The target is a BrxA/BrxB family bacilliredoxin from Rhodohalobacter.

Target sequence: MQFGFGVGPDTSWMRKELTDIGVEELKTPEDVDRAMKEYNNGTMLMAINSVCGCAAGNARPGLGIALENVEEKPDHLVTVFAGQDKEATARAREYFSEYPPSSPAFAFFVDGEIKAMIPRHRIEGRTKQEVAQDLEMVFEAFIKEKQQKD

Starting minibinder sequence: MLSAAERRRRFRAFKRLMARFVERFRERGRSRAAIARLLDFFLDNGRPRFRRHVDSEAALEELFRELEREAEALLRQ

The predicted pose of the binder on its target:
Amino acid sequence: MQFGFGVGPDTSWMRKELTDIGVEELKTPEDVDRAMKEYNNGTMLMAINSVCGCAAGNARPGLGIALENVEEKPDHLVTVFAGQDKEATARAREYFSEYPPSSPAFAFFVDGEIKAMIPRHRIEGRTKQEVAQDLEMVFEAFIKEKQQKD
Amino acid sequence: MLSAAERRRRFRAFKRLMARFVERFRERGRSRAAIARLLDFFLDNGRPRFRRHVDSEAALEELFRELEREAEALLRQ
Repeated sequence: MQFGFGVGPDTSWMRKELTDIGVEELKTPEDVDRAMKEYNNGTMLMAINSVCGCAAGNARPGLGIALENVEEKPDHLVTVFAGQDKEATARAREYFSEYPPSSPAFAFFVDGEIKAMIPRHRIEGRTKQEVAQDLEMVFEAFIKEKQQKD
Repeated sequence: MLSAAERRRRFRAFKRLMARFVERFRERGRSRAAIARLLDFFLDNGRPRFRRHVDSEAALEELFRELEREAEALLRQ
């Protein structure tokens, strides 16, 4: 076990599990505002990351499975880390304030508007395959086929 | 708080969205079970979005009872 100056217990592997599959970390409120502004044309999935066991066992692996399975992915993948990057998380939740706070969770946006939430109660007590199924369903419902760009 | 007319418009839009997604899944050959999961998710997801637009829990329950009937009808098609 290693402790660095100004760093609490190591959560870097929890972040790495998302960044390794192409998810961009939003660590500050300014990062969140920038993402919401820059990614407001098309689709964006935001993972609300967490240190809890159901994030490790179900949410993060479930996202990995969903991204492997689908033909059409969200245009942008981002994450805020609940309980770790508290200010970023609080700012993100202002963009989907009609949903109660939840972590782990996924928030799905189309053209900068919140369209769906996969909250903790659909993650905890479920398998990673069942979480992937919900994600795939959201993607299929809201993401346009690439041929429609023509 | 939305006006009664605005709440009715959002309610109709939600029903149309459910129907559209069911049709899309059917066109892609998704099973009845997959469509049932879609409708269950959509209802679960919609409840907090409507809560702030109604005056009471009873009003919310009445609204969602109608949406559940709509989902059942869509599934039976």

All structures and binding outcomes described here are computational predictions, and none has been measured.

The first variant carries R52Q, in the binder's second helix, and predicted binding is essentially unchanged. Arg52 only grazes the target's Ser97 and Glu98, while glutamine rests against Glu98. The positive charge seems to contribute little here, and the starting design remains the baseline.

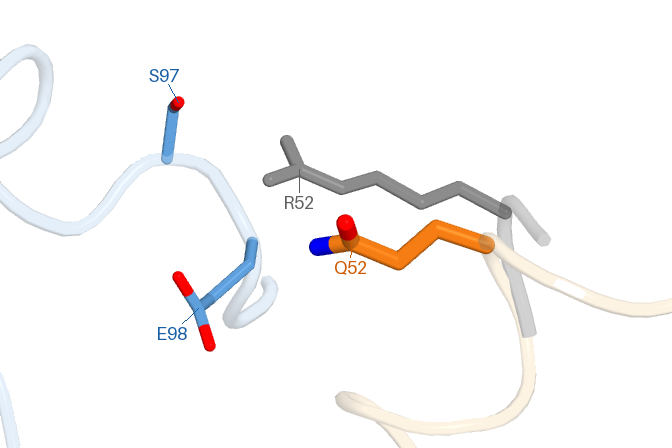
R52Q beside target Ser97 and Glu98, with the old side chain in gray, the new one in orange and target residues in blue. In every panel, a dashed line is a polar contact in that particular model; a bond that most other predictions lack is treated as absent in the text.

F50L, in the same helix, sharply reduces predicted binding. Neither phenylalanine nor leucine keeps in contact with the target, yet binder Arg24 and Arg28 lose contacts with target Glu140, and binder Phe25 with target Met137. The ring may support the binder's own fold, though the contacts alone cannot establish that.

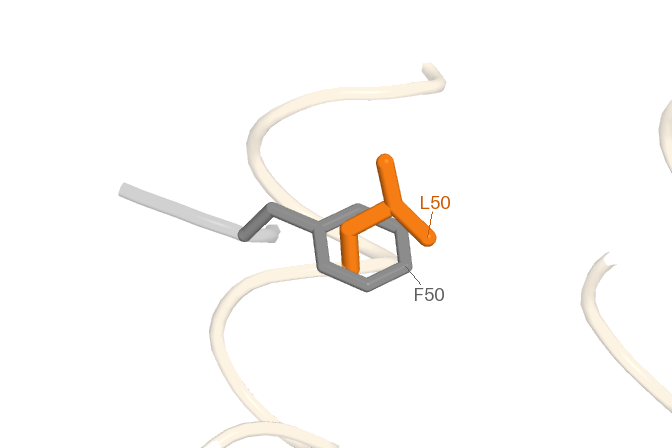
F50L, with no target residue near enough to be drawn.

The charge reversal R49E is strongly disfavored by the calculation. Binder Arg49 forms a salt bridge with target Glu98, lies against Tyr99 and hydrogen-bonds to the backbone of Ile114 and Lys115. With glutamate, the binder cannot be placed reliably, plausibly because the new negative charge is repelled by Glu98.

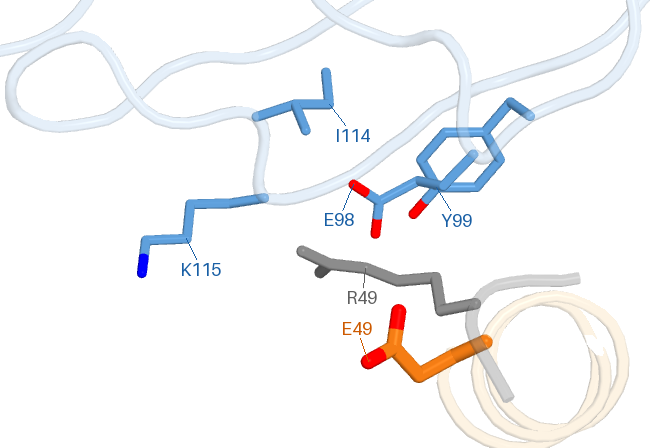
R49E laid onto the earlier design's pose, with target Glu98, Tyr99, Ile114 and Lys115.

R30S, in a binder loop, ranks worse. Arg30 pairs with target Glu140, whereas the short, neutral serine makes no lasting contact. The binder also settles differently, and its Phe21 and Phe25 lose contact with target Phe142 and Met137, respectively. The salt bridge may help hold the first helix in position.

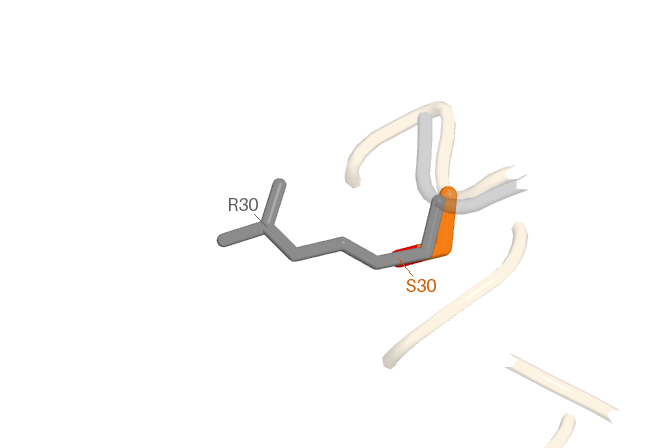
R30S, with the old binder laid onto the new pose and no target residue close enough to show.

With P48M, in the second helix, predicted binding is improved. Proline touches Tyr99 and Pro100 in a target loop, and the longer, flexible methionine keeps both while reaching Pro119. Binder Arg52 gains a hydrogen bond to the target backbone at Ser97, although some contacts elsewhere are lost. Wider nonpolar coverage may explain the gain, as may removing a proline, which tends to strain a helix. This variant becomes the baseline.

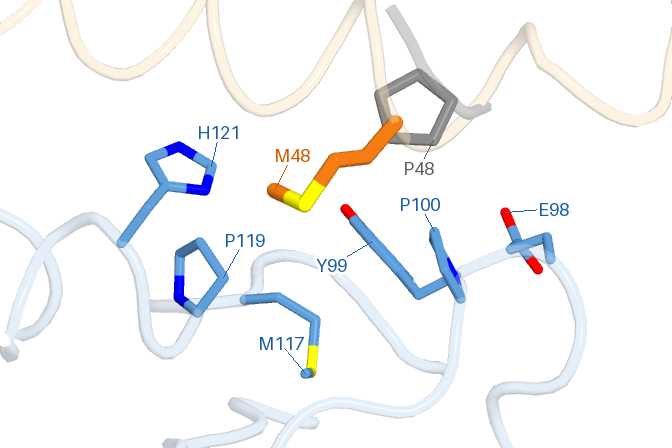
P48M among target Glu98, Tyr99, Pro100, Met117, Pro119 and His121.

F25L, in the first helix, is expected to hurt binding. The binder's Phe25 lies across Met137, Glu140 and Ala141 on a target helix, but leucine merely brushes Glu140. Although still hydrophobic, it apparently lacks the reach and broad face needed to cover this patch.

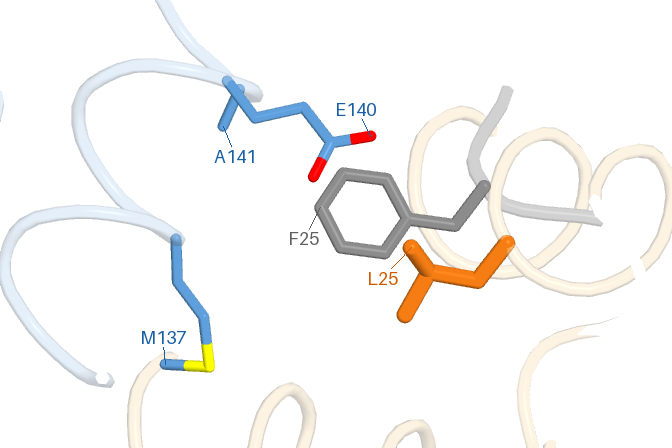
F25L opposite target Met137, Glu140 and Ala141.

Next door, R24I ranks better. In the current baseline, Arg24 makes a salt bridge with target Glu145 and a hydrogen bond to Gln148. Isoleucine gives these up and nestles against Lys144, Glu145 and Gln148, whose side chains have nonpolar stretches despite their polar tips. Binder Leu17 and Phe42 also gain contact with target Phe142, and binder Glu27 now hydrogen-bonds to Gln148. Closer packing probably outweighs the exposed ion pair, and R24I joins P48M in the baseline.

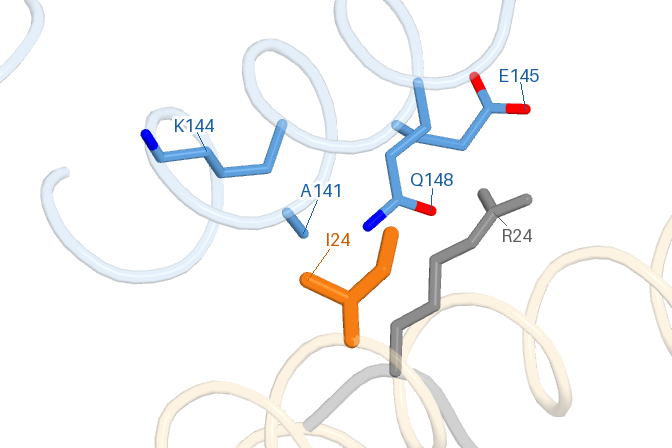
R24I with target Ala141, Lys144, Glu145 and Gln148.

R49I leaves predicted binding about where it was. Isoleucine still touches target Tyr99 but loses arginine's salt bridge to Glu98 and its hydrogen bond to the Lys115 backbone. Binder Arg10 pairs with Glu98 instead, which may compensate. This suggests that the earlier glutamate was costly mainly for the charge it introduced. The baseline keeps Arg49.

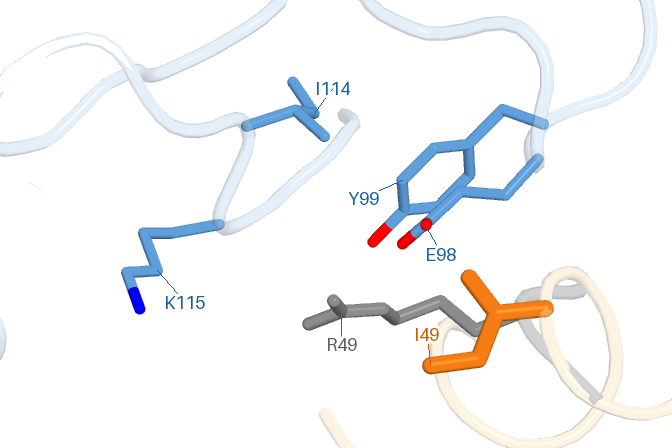
R49I near target Glu98, Tyr99, Ile114 and Lys115.

The substitution F25V ranks far worse. Valine is shorter than leucine and keeps no hold on the target's Met137, Glu140 or Ala141, all of which phenylalanine covers. Binder Phe42 also comes away from target Phe142. The larger penalty fits a need for bulk at this position.

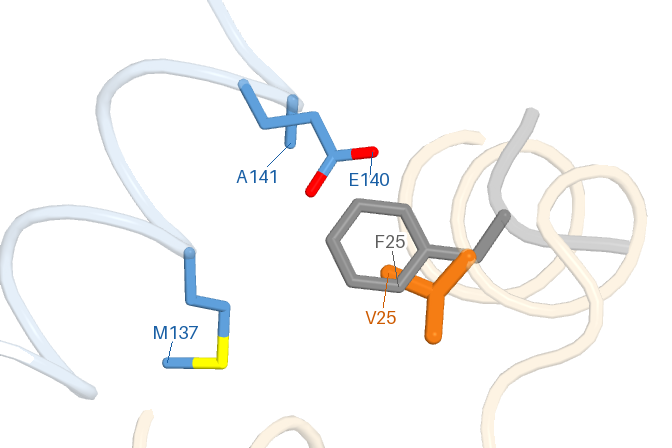
F25V facing target Met137, Glu140 and Ala141.

Predicted binding is also greatly reduced by N45V. From the second helix, binder Asn45 hydrogen-bonds to target Tyr99 and the Met117 backbone while touching Ala116. Valine retains only nonpolar contact with Tyr99, and binder Arg49 loses its bond to the target's Lys115 backbone. The amide probably matters because it satisfies polar groups along a target strand, which valine cannot do.

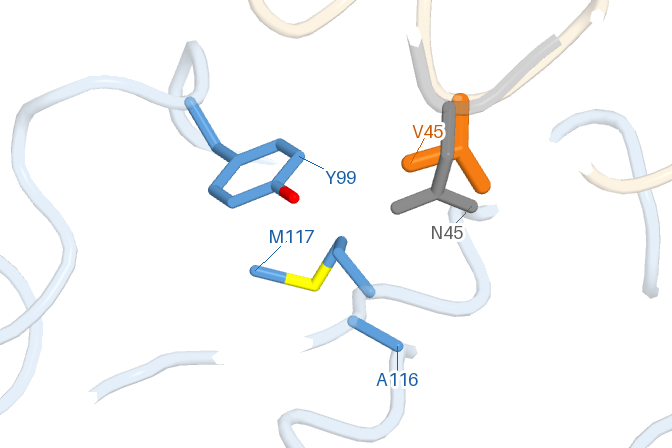
N45V alongside target Tyr99, Ala116 and Met117.

D40E makes no appreciable difference to the ranking. Both aspartate and the longer glutamate form a salt bridge from the second helix to target Arg122, whose flexible side chain can presumably accommodate either. A new pairing between binder Arg28 and target Glu72 brings no net benefit, and Asp40 stays.

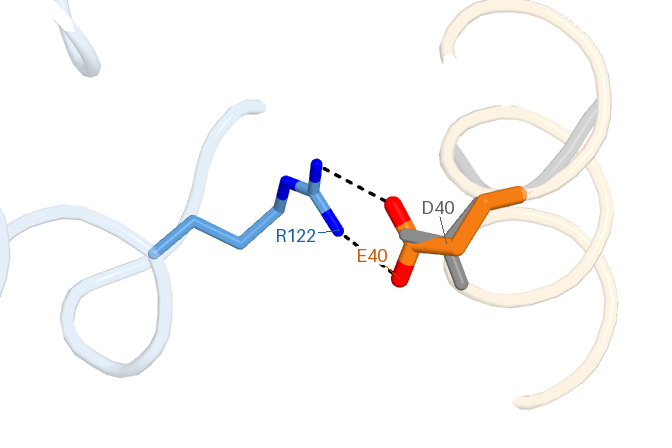
D40E next to target Arg122.

For F41L, predicted binding is roughly unchanged. Binder Phe41 sits among target Ala116, Ile118, Arg122, Met137 and Val138, a largely hydrophobic site between a strand and a helix. Leucine keeps Arg122 and Met137 and adds Asp134, but lets go of the rest. New contacts from binder Arg37 to target Met137 and from binder Arg28 to target Glu72 may offset the loss. The baseline retains phenylalanine.

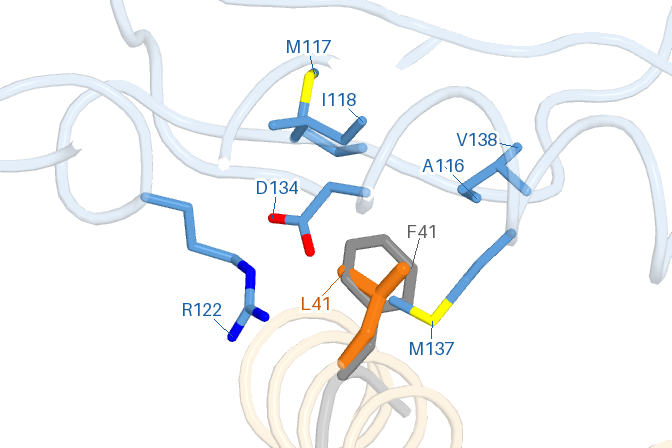
F41L amid target Ala116, Met117, Ile118, Arg122, Asp134, Met137 and Val138.

The calculation disfavors F41Y. Tyrosine preserves the phenylalanine's contacts and even adds a hydrogen bond to the target's Met117 backbone, while binder Glu27 loses its bond to target Gln148. The contacts offer no clear explanation. Since leucine is tolerated, one possibility is that burying a hydroxyl here costs more than its hydrogen bond returns.

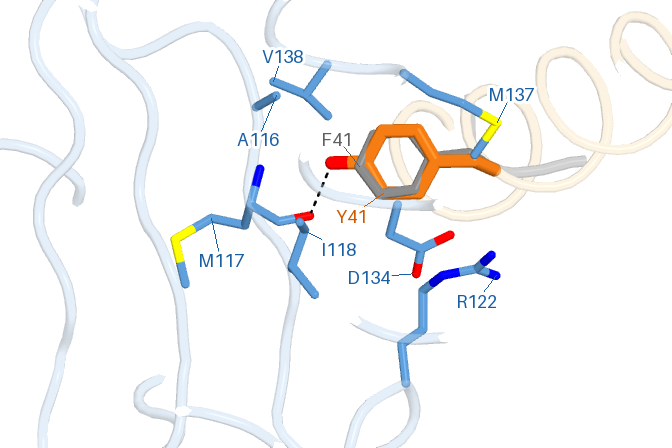
F41Y surrounded by target Ala116, Met117, Ile118, Arg122, Asp134, Met137 and Val138.

D40N ranks about level with the baseline and is not carried forward. Asparagine replaces the salt bridge to target Arg122 with a hydrogen bond, and binder Arg28 again pairs with target Glu72. A neutral polar partner seems sufficient, perhaps because binder Asp44 already offers Arg122 a negative charge.

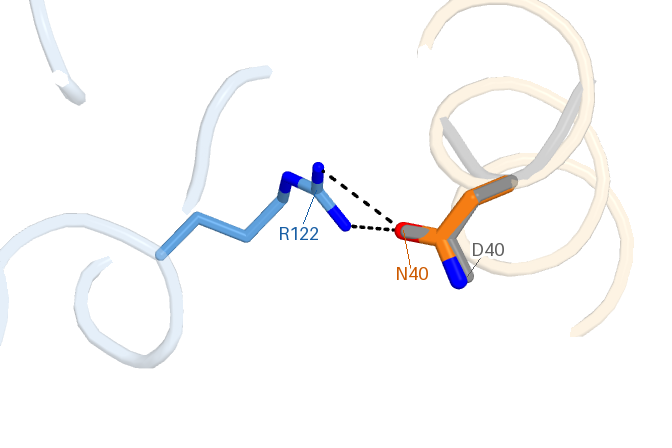
D40N beside target Arg122.

R49S is expected neither to help nor to hurt. Serine touches target Glu98 and Tyr99 without arginine's salt bridge or backbone hydrogen bond, and several contacts elsewhere disappear. Arg49 stays, but with both isoleucine and serine tolerated, avoiding a negative charge appears more important here than supplying a positive one.

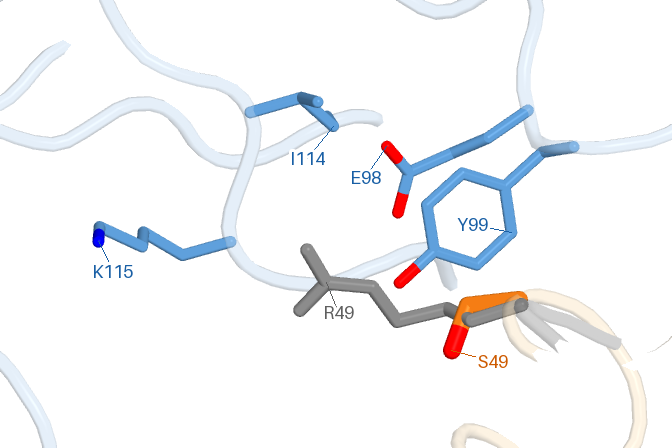
R49S with target Glu98, Tyr99, Ile114 and Lys115.

F25N causes a large drop in predicted binding. The small, polar asparagine holds none of phenylalanine's contacts with target Met137, Glu140 and Ala141. Nearby, binder Ile24, Glu27 and Arg28 lose contacts with target Glu145, Gln148 and Lys144, respectively. Together with leucine and valine, this suggests that the large ring anchors this stretch of the first helix.

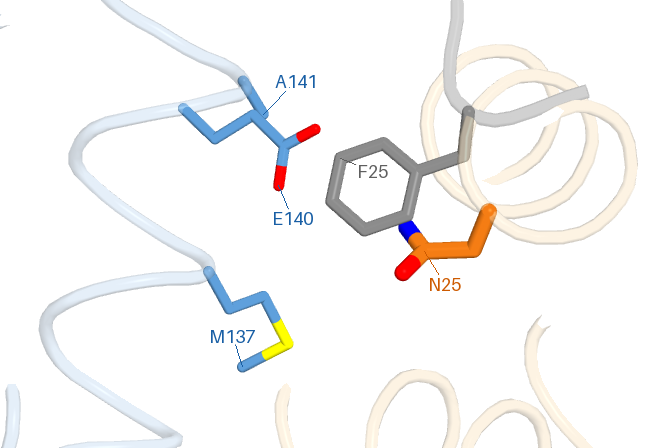
F25N across from target Met137, Glu140 and Ala141.

The best design overall combines P48M and R24I. It ranks far better than the starting design, and its interface is predicted with confidence.

Final sequence: MLSAAERRRRFRAFKRLMARFVEIFRERGRSRAAIARLLDFFLDNGRMRFRRHVDSEAALEELFRELEREAEALLRQ

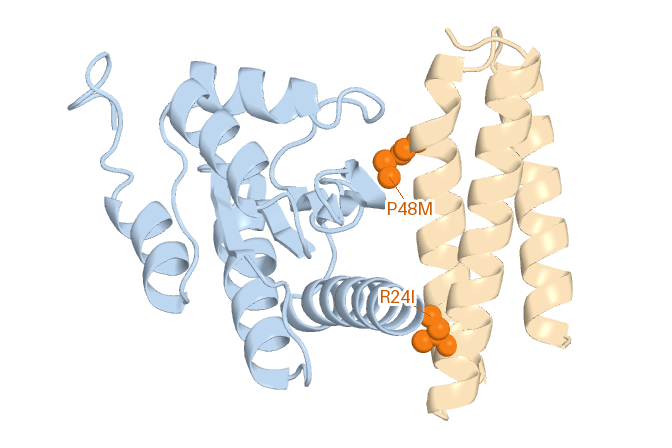
The final complex, with the target in pale blue, the binder in pale orange and the side chains that differ from the start as orange spheres.

The predictions favor a binder that covers the target helix from Met137 to Gln148 with nonpolar side chains. Binder position 25 calls for a large ring over Met137 and Ala141, and position 24 does better with isoleucine than arginine against Lys144, Glu145 and Gln148. In the second helix, position 41 suits a nonpolar residue, either phenylalanine or leucine, and position 48 favors methionine reaching Tyr99 and Pro119 of the target.

The favored polar contacts are binder Asn45 bonding to target Tyr99 and the Met117 backbone, and binder Arg30 pairing with target Glu140. Binder positions 40 and 52 accept the polar alternatives tried, and position 49 accepts neutral ones. The calculations argue against an acid at 49, smaller residues at 25, serine at 30, valine at 45 and tyrosine at 41. They also favor keeping Phe50, even though it makes no lasting contact with the target.